# Side-chain chemistry of a minibinder for RNA 2',3'-cyclic phosphodiesterase

A surface that mixes lysines and arginines with exposed aromatic and aliphatic side chains poses an awkward chemical problem. A binder has to cover the greasy patches while compensating each charged group it strips of water. That is the situation at this site on the RNA 2',3'-cyclic phosphodiesterase from Bacillota, where a 64-residue helical minibinder lies against several strands and their adjoining loops.

Target sequence: MKRLFIGISFSTELKDYFKHAQLMVEKYCEVAKYTSYDNFHLTLKFLGMMEEASVNQLIEIINSIDVEKIILMLDHIGFFKKKNRYVIYMGTHPNEALTKVAMDLHDALVEARLVTQEEFIYTPHVTLCRNAKLLVPSVDLSRGIDIQKEMMIDNITLYESTNINGVLTYQPLYIREV

Starting binder sequence: MSVFDLPELKSNAQIVFYIEDEFPDISGDQYLKIFDFLKENPGAKKVFFDLSVDEILKYIEEHQ

A model of the two together, with the target as the first chain:
Amino acid sequence: MKRLFIGISFSTELKDYFKHAQLMVEKYCEVAKYTSYDNFHLTLKFLGMMEEASVNQLIEIINSIDVEKIILMLDHIGFFKKKNRYVIYMGTHPNEALTKVAMDLHDALVEARLVTQEEFIYTPHVTLCRNAKLLVPSVDLSRGIDIQKEMMIDNITLYESTNINGVLTYQPLYIREV
Amino acid sequence: MSVFDLPELKSNAQIVFYIEDEFPDISGDQYLKIFDFLKENPGAKKVFFDLSVDEILKYIEEHQ
């Protein structure tokens, strides 16, 4: 069994941008678990625990998706709320082309019987930190940090979530360049 | 500007999203234990708030 997800990998320029935004977010947090520099990514589909035999079929599905160059606008700080804790993420302006890629990927995975047929729900985001306890209301954090960054979607990557020397590491198993 | 609660745990995809978002650094065996328990007990999400992974695994062991 391998713990897998499909997502978008980032250049060092983009990782530097996410790191700077994360450092600004940190000033508003009493405590949080911060995403490591090497682990910044944009998820298209979480797969959970998959049989290792599925990897080649997943690669074939990734290669089958019709993907054109997509320009994505990162434009806000967003939150998933869990009682008194937050996941804090960099969010995107709505993008129909990106949503279509995620939906086509989901549909192909369902057709191949690699995931169950379920309602498609997709909120594109880049997680900056998790389990965050805020020093201020969330609206004050989002007002204090201005986000405006274009990025290009130029890959689809199959990742394994693994632990290397006690460190959560996202290892690319396959990269489709677009 | 956007704040929302995590989705209800009605589907496998919602459970996977919850685990990946809440517990990204757990082992594969821990992942499966939490996934299987939440599939049978979707209300357990509320109990898991503010629990550590070890406390969650202890809770699961005690309720099976």

Every structure here, and every gain, loss or tie, is a computational estimate rather than a measurement. Each mutant is built on and compared with the parent, meaning the best design so far. Mutations always refer to the binder.

## 1. P24Y

P24Y probably binds far more loosely than the parent. Binder Pro24 sits in the loop after helix 1, where its ring rests against target Arg130 and Leu168 and its backbone hydrogen bonds to target Arg3. With tyrosine there, the binder cannot be placed reliably on the target, so we have no new contacts to read. Proline may hold the loop in shape while filling a space too small for a phenol ring. Pro24 stays.

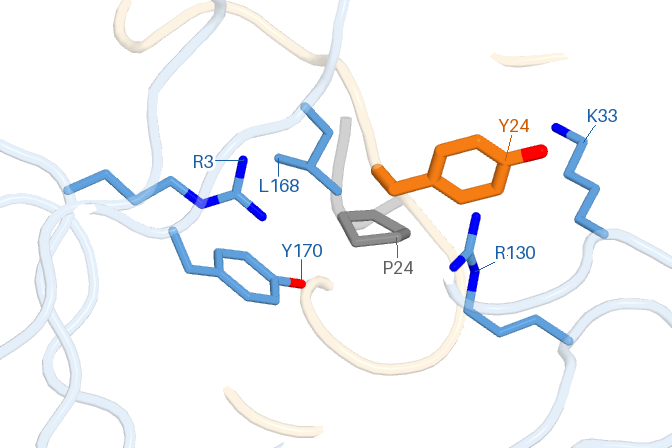
P24Y overlaid on the parent's pose near target Arg3, Arg130 and Leu168, with the old side chain gray, the new one orange and target residues blue. In every panel, a dashed line is a polar contact in that particular model; the text goes by what most predictions agree on, which may be fewer bonds.

## 2. D21E

Against the parent, the D21E mutant wins on predicted affinity by a wide margin. On binder helix 1, Asp21 forms a salt bridge with target Lys82. Glu21 takes different partners, hydrogen bonding to target His125 and Thr127 and engaging target Arg130 through both a salt bridge and a backbone hydrogen bond. Binder Phe49 also gains contact with target Lys82.

Since the charge is unchanged, the likely explanation is reach: one more methylene delivers the carboxylate to a cluster of polar partners. This mutant becomes the parent.

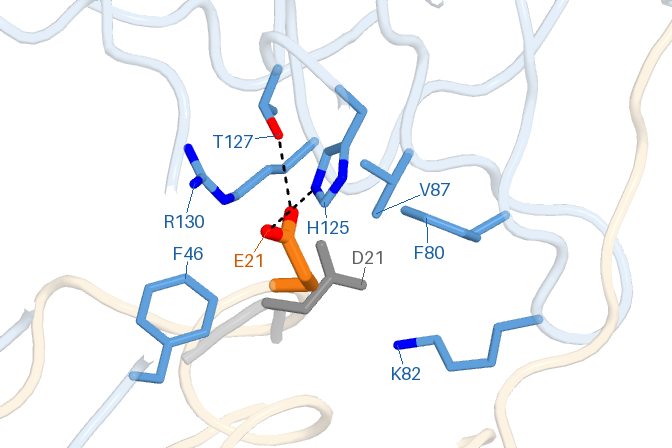
D21E among target Lys82, His125, Thr127 and Arg130.

## 3. E20I

E20I is predicted to disfavor complex formation strongly. Binder Glu20, on helix 1, pairs with target Arg3, lies against target Phe46 and makes a backbone hydrogen bond to target Arg130. The isoleucine mutant has no trustworthy bound arrangement. Isoleucine could in principle cover a phenyl ring, but it cannot balance an arginine's charge, and its β-branch is less comfortable in a helix. Either shortcoming could contribute, and Glu20 is retained.

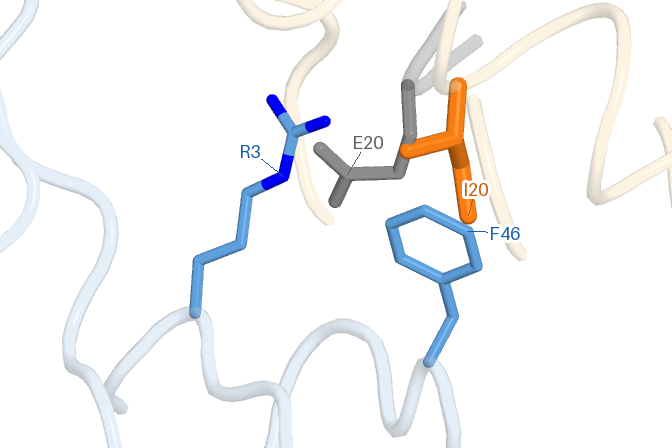
E20I beside target Arg3 and Phe46.

## 4. A13K

With A13K, the binder's modelled hold on the target is much looser. Ala13, early in binder helix 1, makes a backbone hydrogen bond to target Glu118. Lysine keeps it and adds bonds to the backbone of target Glu119 and Ile121. The binder's N-terminus also shifts: Ser2 and Phe4 gain packing, while Met1 loses some and Ser2 gives up its backbone bond to target Phe79.

These contacts do not readily explain so large a loss. Confining a flexible cation near target Lys45 may cost more than the new bonds return.

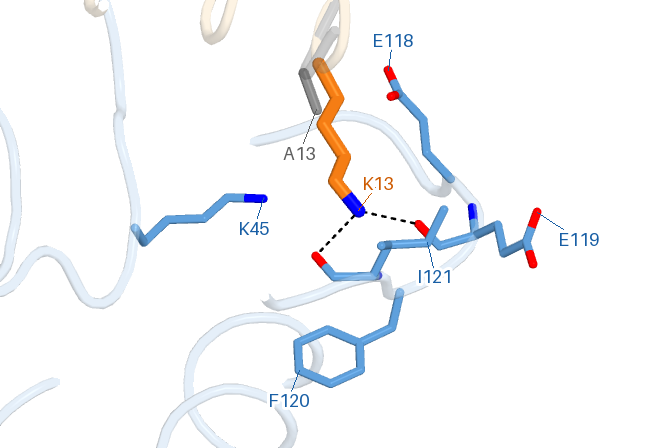
A13K with target Lys45, Glu118, Glu119 and Ile121.

## 5. D25G

Consider D25G, which lowers predicted affinity relative to the parent. Binder Asp25, a loop residue, only grazes target Asn163 and Leu168, and glycine is similarly peripheral, brushing those two and target Arg3. Elsewhere, binder Met1 loses contact with target Ser142. With so little direct contact at stake, the penalty may be conformational, since glycine would loosen the loop right beside binder Pro24. The parent keeps Asp25.

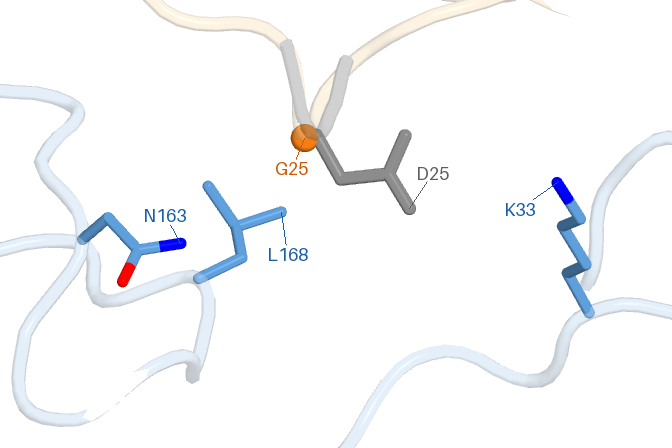
D25G near target Lys33, Asn163 and Leu168.

## 6. S2D

S2D is probably indistinguishable from the parent in binding. Ser2, in the binder's N-terminal loop, shares a main-chain hydrogen bond with target Phe79. Aspartate preserves it and adds packing and a hydrogen bond with target His76, while binder Val3 loses contact with target Lys81. The new bond may be worth little more than the bonds to water that it replaces. The mutation is not carried forward.

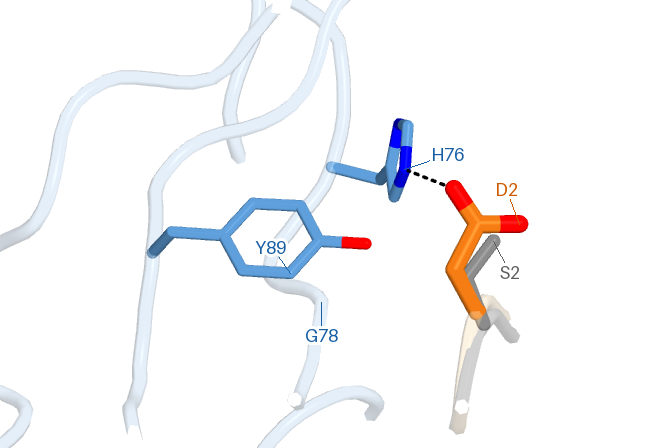
S2D alongside target His76, Gly78 and Tyr89.

## 7. E22V

Against the parent, the E22V mutant ties on computed affinity. Glu22 of binder helix 1 both leans on target Lys82 and forms a salt bridge with it, and valine keeps only the packing. Contact with target Lys81 passes from binder Val3 to Leu6. The salt bridge thus appears dispensable, as ion pairs accessible to water often are. The parent is unchanged.

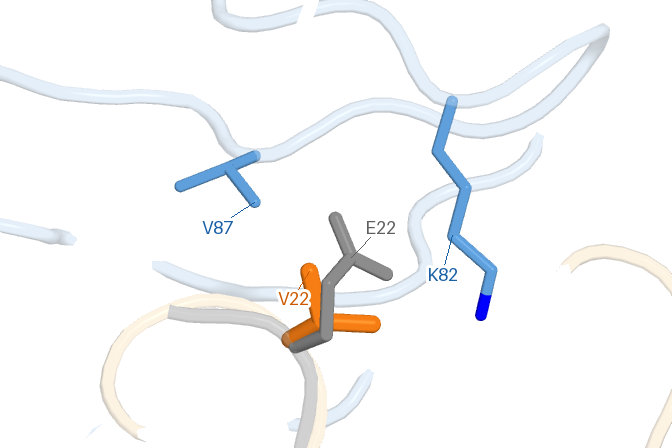
E22V next to target Lys82 and Val87.

## 8. V3W+F4S+D25G+F49I

V3W+F4S+D25G+F49I likely disfavors complex formation, and heavily. In the parent's N-terminal loop, Val3 rests on target Phe79 and Lys81, while Phe4 covers target Phe80 and makes main-chain hydrogen bonds to Phe79 and Lys81. In the mutant, Trp3 finds no stable partner and Ser4 merely skims target Lys81. Binder Met1 takes over Ser2's backbone bond but loses packing.

Further along the binder, Gly25 remains marginal, Ile49 keeps contact with target Lys82 and adds a backbone bond to it, and Phe23 gains one to target Arg3. Losing the N-terminal grip is a plausible cause, but D25G is unfavorable alone, and the damage cannot be apportioned among the four. The combination is dropped.

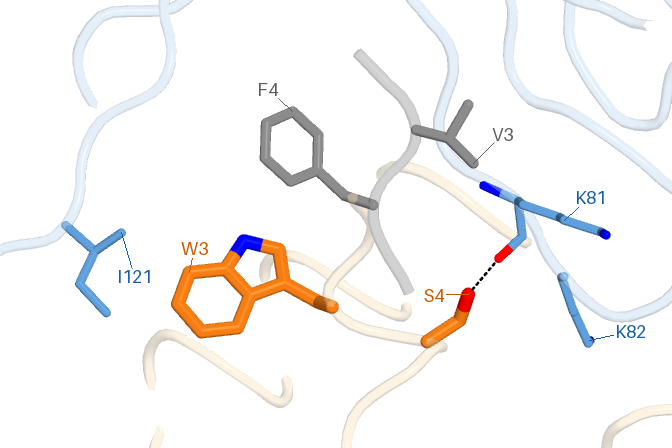
F4S and V3W near target Lys81, Lys82 and Ile121, with the parent binder overlaid on the new pose.

## 9. E21N

The change E21N leaves the binder with a far looser predicted hold. Binder Glu21 bonds to target His125, Thr127 and Arg130, whereas asparagine makes only glancing contact with these and with target Phe46 and Val87. A new backbone bond from binder Phe23 to target Arg3 evidently does not compensate. Asparagine is as short as aspartate and also uncharged, which supports the idea that this position needs a carboxylate with reach. Glu21 stays.

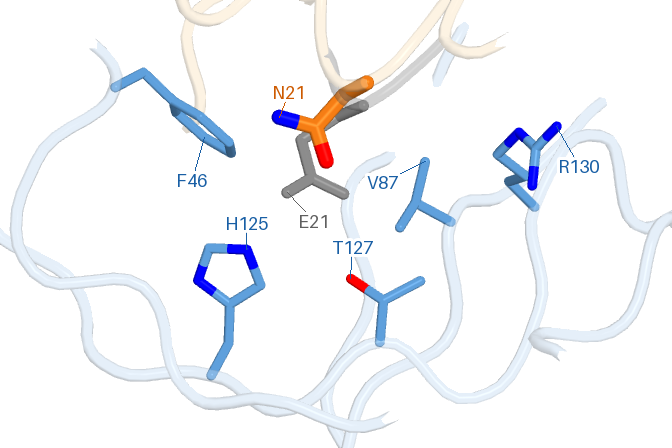
E21N among target His125, Thr127 and Arg130.

## 10. S2T

Take S2T, for which expected affinity is neither raised nor lowered. Threonine makes the same main-chain hydrogen bond to target Phe79 as binder Ser2, and such a bond should be fairly indifferent to the side chain. Binder Met1 comes away from target Val139 and Ser142 at no apparent cost. The parent keeps serine.

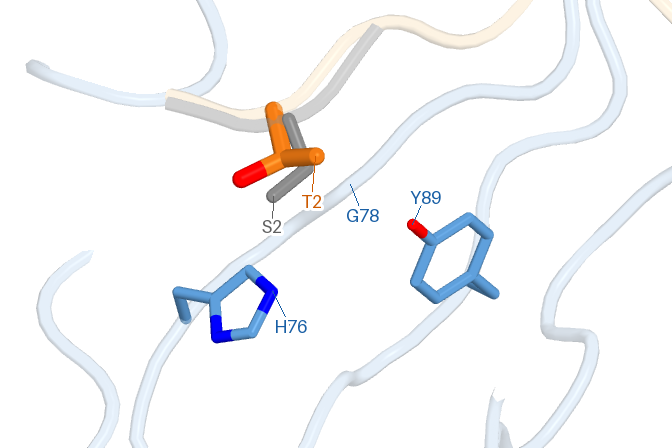
S2T near target His76, Gly78 and Tyr89.

## 11. F49L

F49L probably binds about as tightly as the parent. Phe49, on binder helix 3, lies against target Lys82, and leucine does the same. An aliphatic group seems to serve as well as an aromatic ring here, suggesting that the ring has no special interaction with the lysine's charge. Leucine is not adopted.

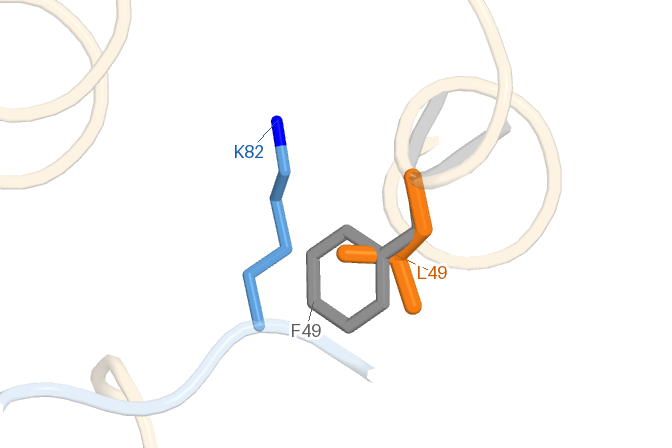
F49L beside target Lys82.

## 12. M1Q

The M1Q mutant draws level with the parent on predicted affinity. Binder Met1 contacts target Phe79, Val139 and Ser142, while glutamine retains only a light touch on Ser142. Chain ends are often mobile, so the methionine's packing may be worth less than a static picture suggests. The parent stands.

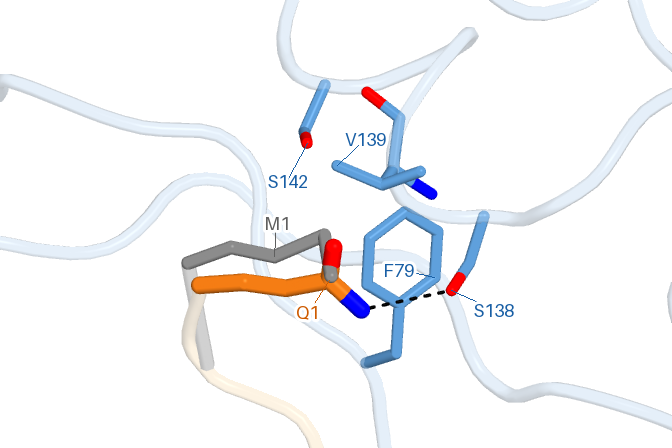
M1Q with target Phe79, Val139 and Ser142.

## 13. F49I

F49I likely leaves complex formation unaffected. Binder Phe49 touches target Lys82, and isoleucine extends that contact to target Lys83 without evident benefit. Three hydrophobic residues now behave alike here, so their exact shape appears unimportant. This also makes F49I an unlikely sole cause of the loss in mutant 8. It is not carried forward.

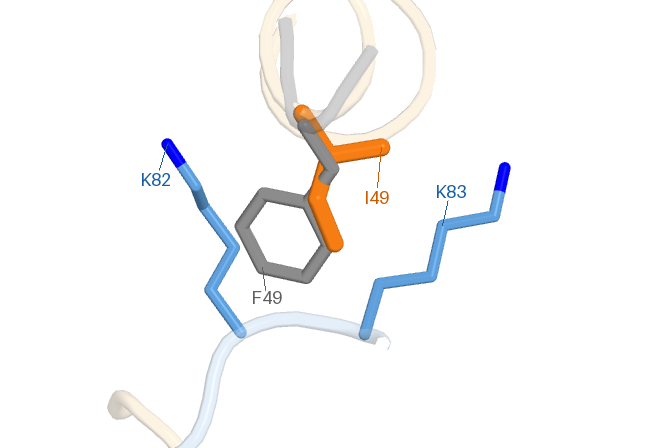
F49I next to target Lys82 and Lys83.

## 14. F49D

With F49D, the binder's computed hold on the target is tighter. Aspartate rests against target Lys82 just as phenylalanine does, and no salt bridge appears. At the binder's N-terminus, Ser2 trades its backbone bond to target Phe79 for packing against target Phe80, Phe4 gains target Lys82, and Met1 leaves target Val139 and Ser142.

The contacts alone do not account for the gain. A reasonable inference is that a negative charge near target Lys82 and Lys83 supplies an attraction that none of the hydrophobic residues can. This mutant becomes the parent, carrying D21E+F49D.

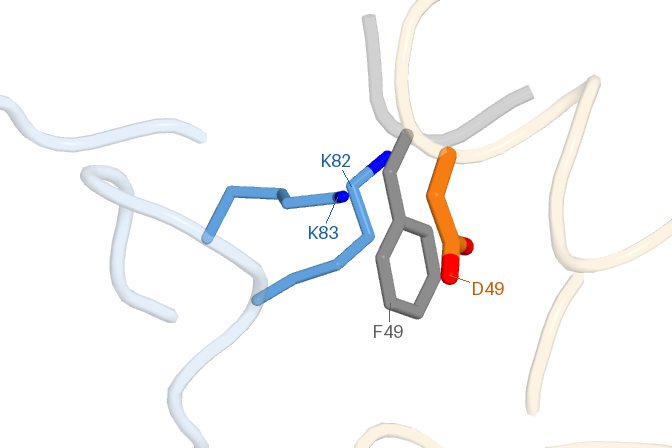
F49D alongside target Lys82 and Lys83.

## 15. A13N

Consider A13N, whose predicted affinity is about the same as the parent's. Asparagine keeps the backbone bond that binder Ala13 makes to target Glu118, packs against that residue, and adds hydrogen bonds to it and to target Lys45. Desolvating the amide may cancel those gains. Tolerance of this neutral side chain suggests that lysine's trouble lies in its charge or length. The parent retains alanine.

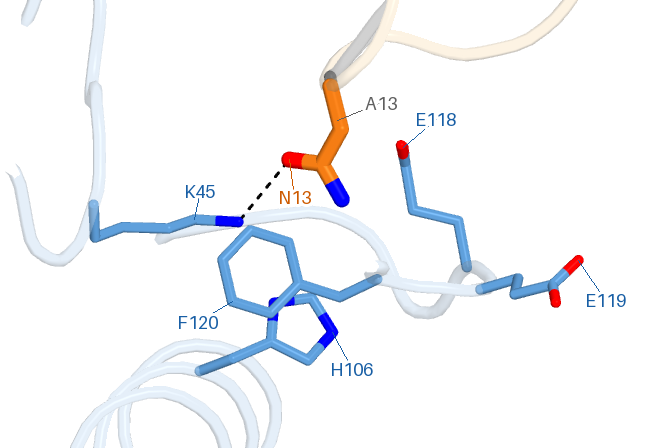
A13N with target Lys45, Glu118 and their neighbors.

## 16. N12Y

N12Y probably cannot be told apart from the parent in binding. Asn12, at the start of binder helix 1, bonds through its backbone to target Glu118. Tyrosine preserves this and reaches the backbone of target Leu47 with another hydrogen bond. There is apparently room for a large ring, but again an added polar contact brings no clear advantage. The mutation is set aside.

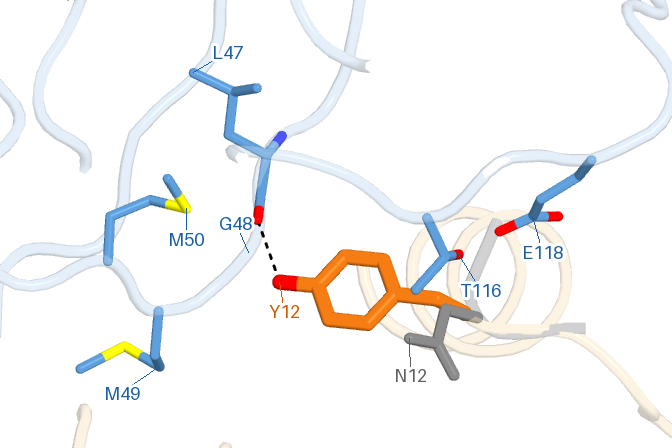
N12Y near target Leu47, Gly48, Met49 and Glu118.

## 17. E21I

Against the parent, the E21I mutant loses on predicted affinity. Isoleucine exchanges the bonds that binder Glu21 makes to target His125, Thr127 and Arg130 for packing against target Phe80, Val87 and His125. The binder's N-terminal contacts rearrange, and its Asn12 loses the backbone bond to target Glu118.

The pocket's hydrophobic wall may offer partial compensation, which would fit a milder loss than asparagine's, although the two have different parents. Glutamate remains the preferred residue of the four tried and is kept.

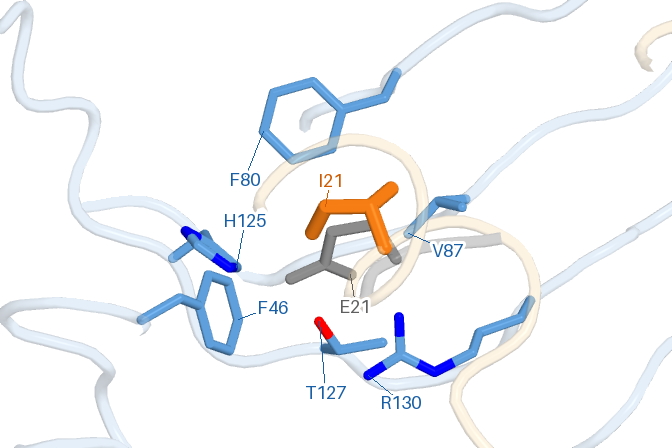
E21I among target Phe80, Val87, His125, Thr127 and Arg130.

## 18. A13N+F17L+E22S+G28N

A13N+F17L+E22S+G28N likely favors complex formation. On binder helix 1, Asn13 replaces alanine's backbone bond to target Glu118 with packing there and a hydrogen bond to target Lys45. Binder Phe17 contacts target Phe46, Phe80 and His125, whereas Leu17 just brushes Phe46. Binder Ser22 swaps glutamate's salt bridge and packing with target Lys82 for a hydrogen bond, and adds a backbone bond to target Asn131. On binder helix 2, Asn28 settles against target Met49, which glycine hardly reaches.

Elsewhere, binder Phe4 gains packing with target Lys81, binder Ser11 and Asn12 each lose a contact with target Glu118, and binder Glu21 loses its bond to target Thr127. No single mutation can take the credit, since A13N alone is neutral and the others are untested individually. All four are carried forward.

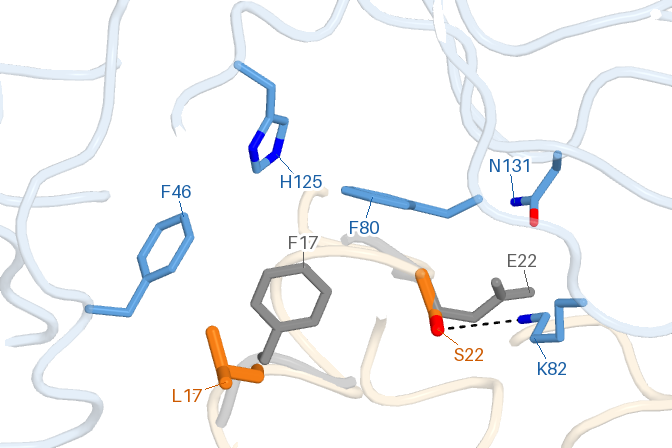
E22S and F17L with target Phe46, Phe80, Lys82, His125 and Asn131.

## What the predictions favor at this site

The best design overall is mutant 18, which carries A13N+F17L+D21E+E22S+G28N+F49D. It is predicted to bind far better than the starting design, and its interface is modelled with confidence.

Final binder sequence: MSVFDLPELKSNNQIVLYIEESFPDISNDQYLKIFDFLKENPGAKKVFDDLSVDEILKYIEEHQ

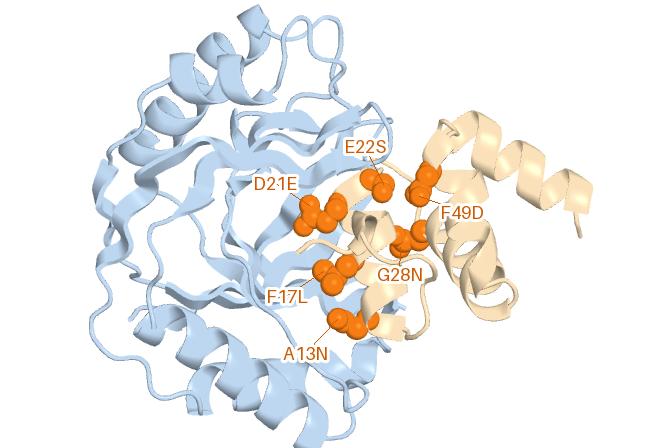
The whole final complex, with the target pale blue, the binder pale orange and the side chains that differ from the start as orange spheres.

The predictions put the core of the interface at binder positions 20, 21 and 24. They favor glutamate at 20, to pair with target Arg3 and cover target Phe46. They also favor glutamate at 21, long enough to reach the polar cluster around target His125, the residue to which it still bonds in the final complex. Shorter side chains at 21 and isoleucine at either position fare poorly. In the following loop, Pro24 is strongly preferred to tyrosine, and Asp25 is preferred to glycine.

Around this core, binder Phe4 lies across target Phe80, Lys81, Lys82 and Val87, binder Val16 meets target Phe46, and binder Tyr31 and Leu32 cover target Met49. Hydrophobic side chains look appropriate at these positions, though none is tested alone. At binder position 49, facing target Lys82 and Lys83, aspartate is favored over the hydrophobic residues tried. Binder Asn13, Leu17, Ser22 and Asn28 are supported only as a set.

Binder positions 1, 2, 12 and 22 tolerate the single substitutions tried, while the predictions argue against lysine at 13 and, less directly, against replacing Val3 and Phe4 together. Extra hydrogen bonds at the rim do little by themselves. The clearest predicted gains come from acidic side chains of suitable length placed near the target's basic and polar groups.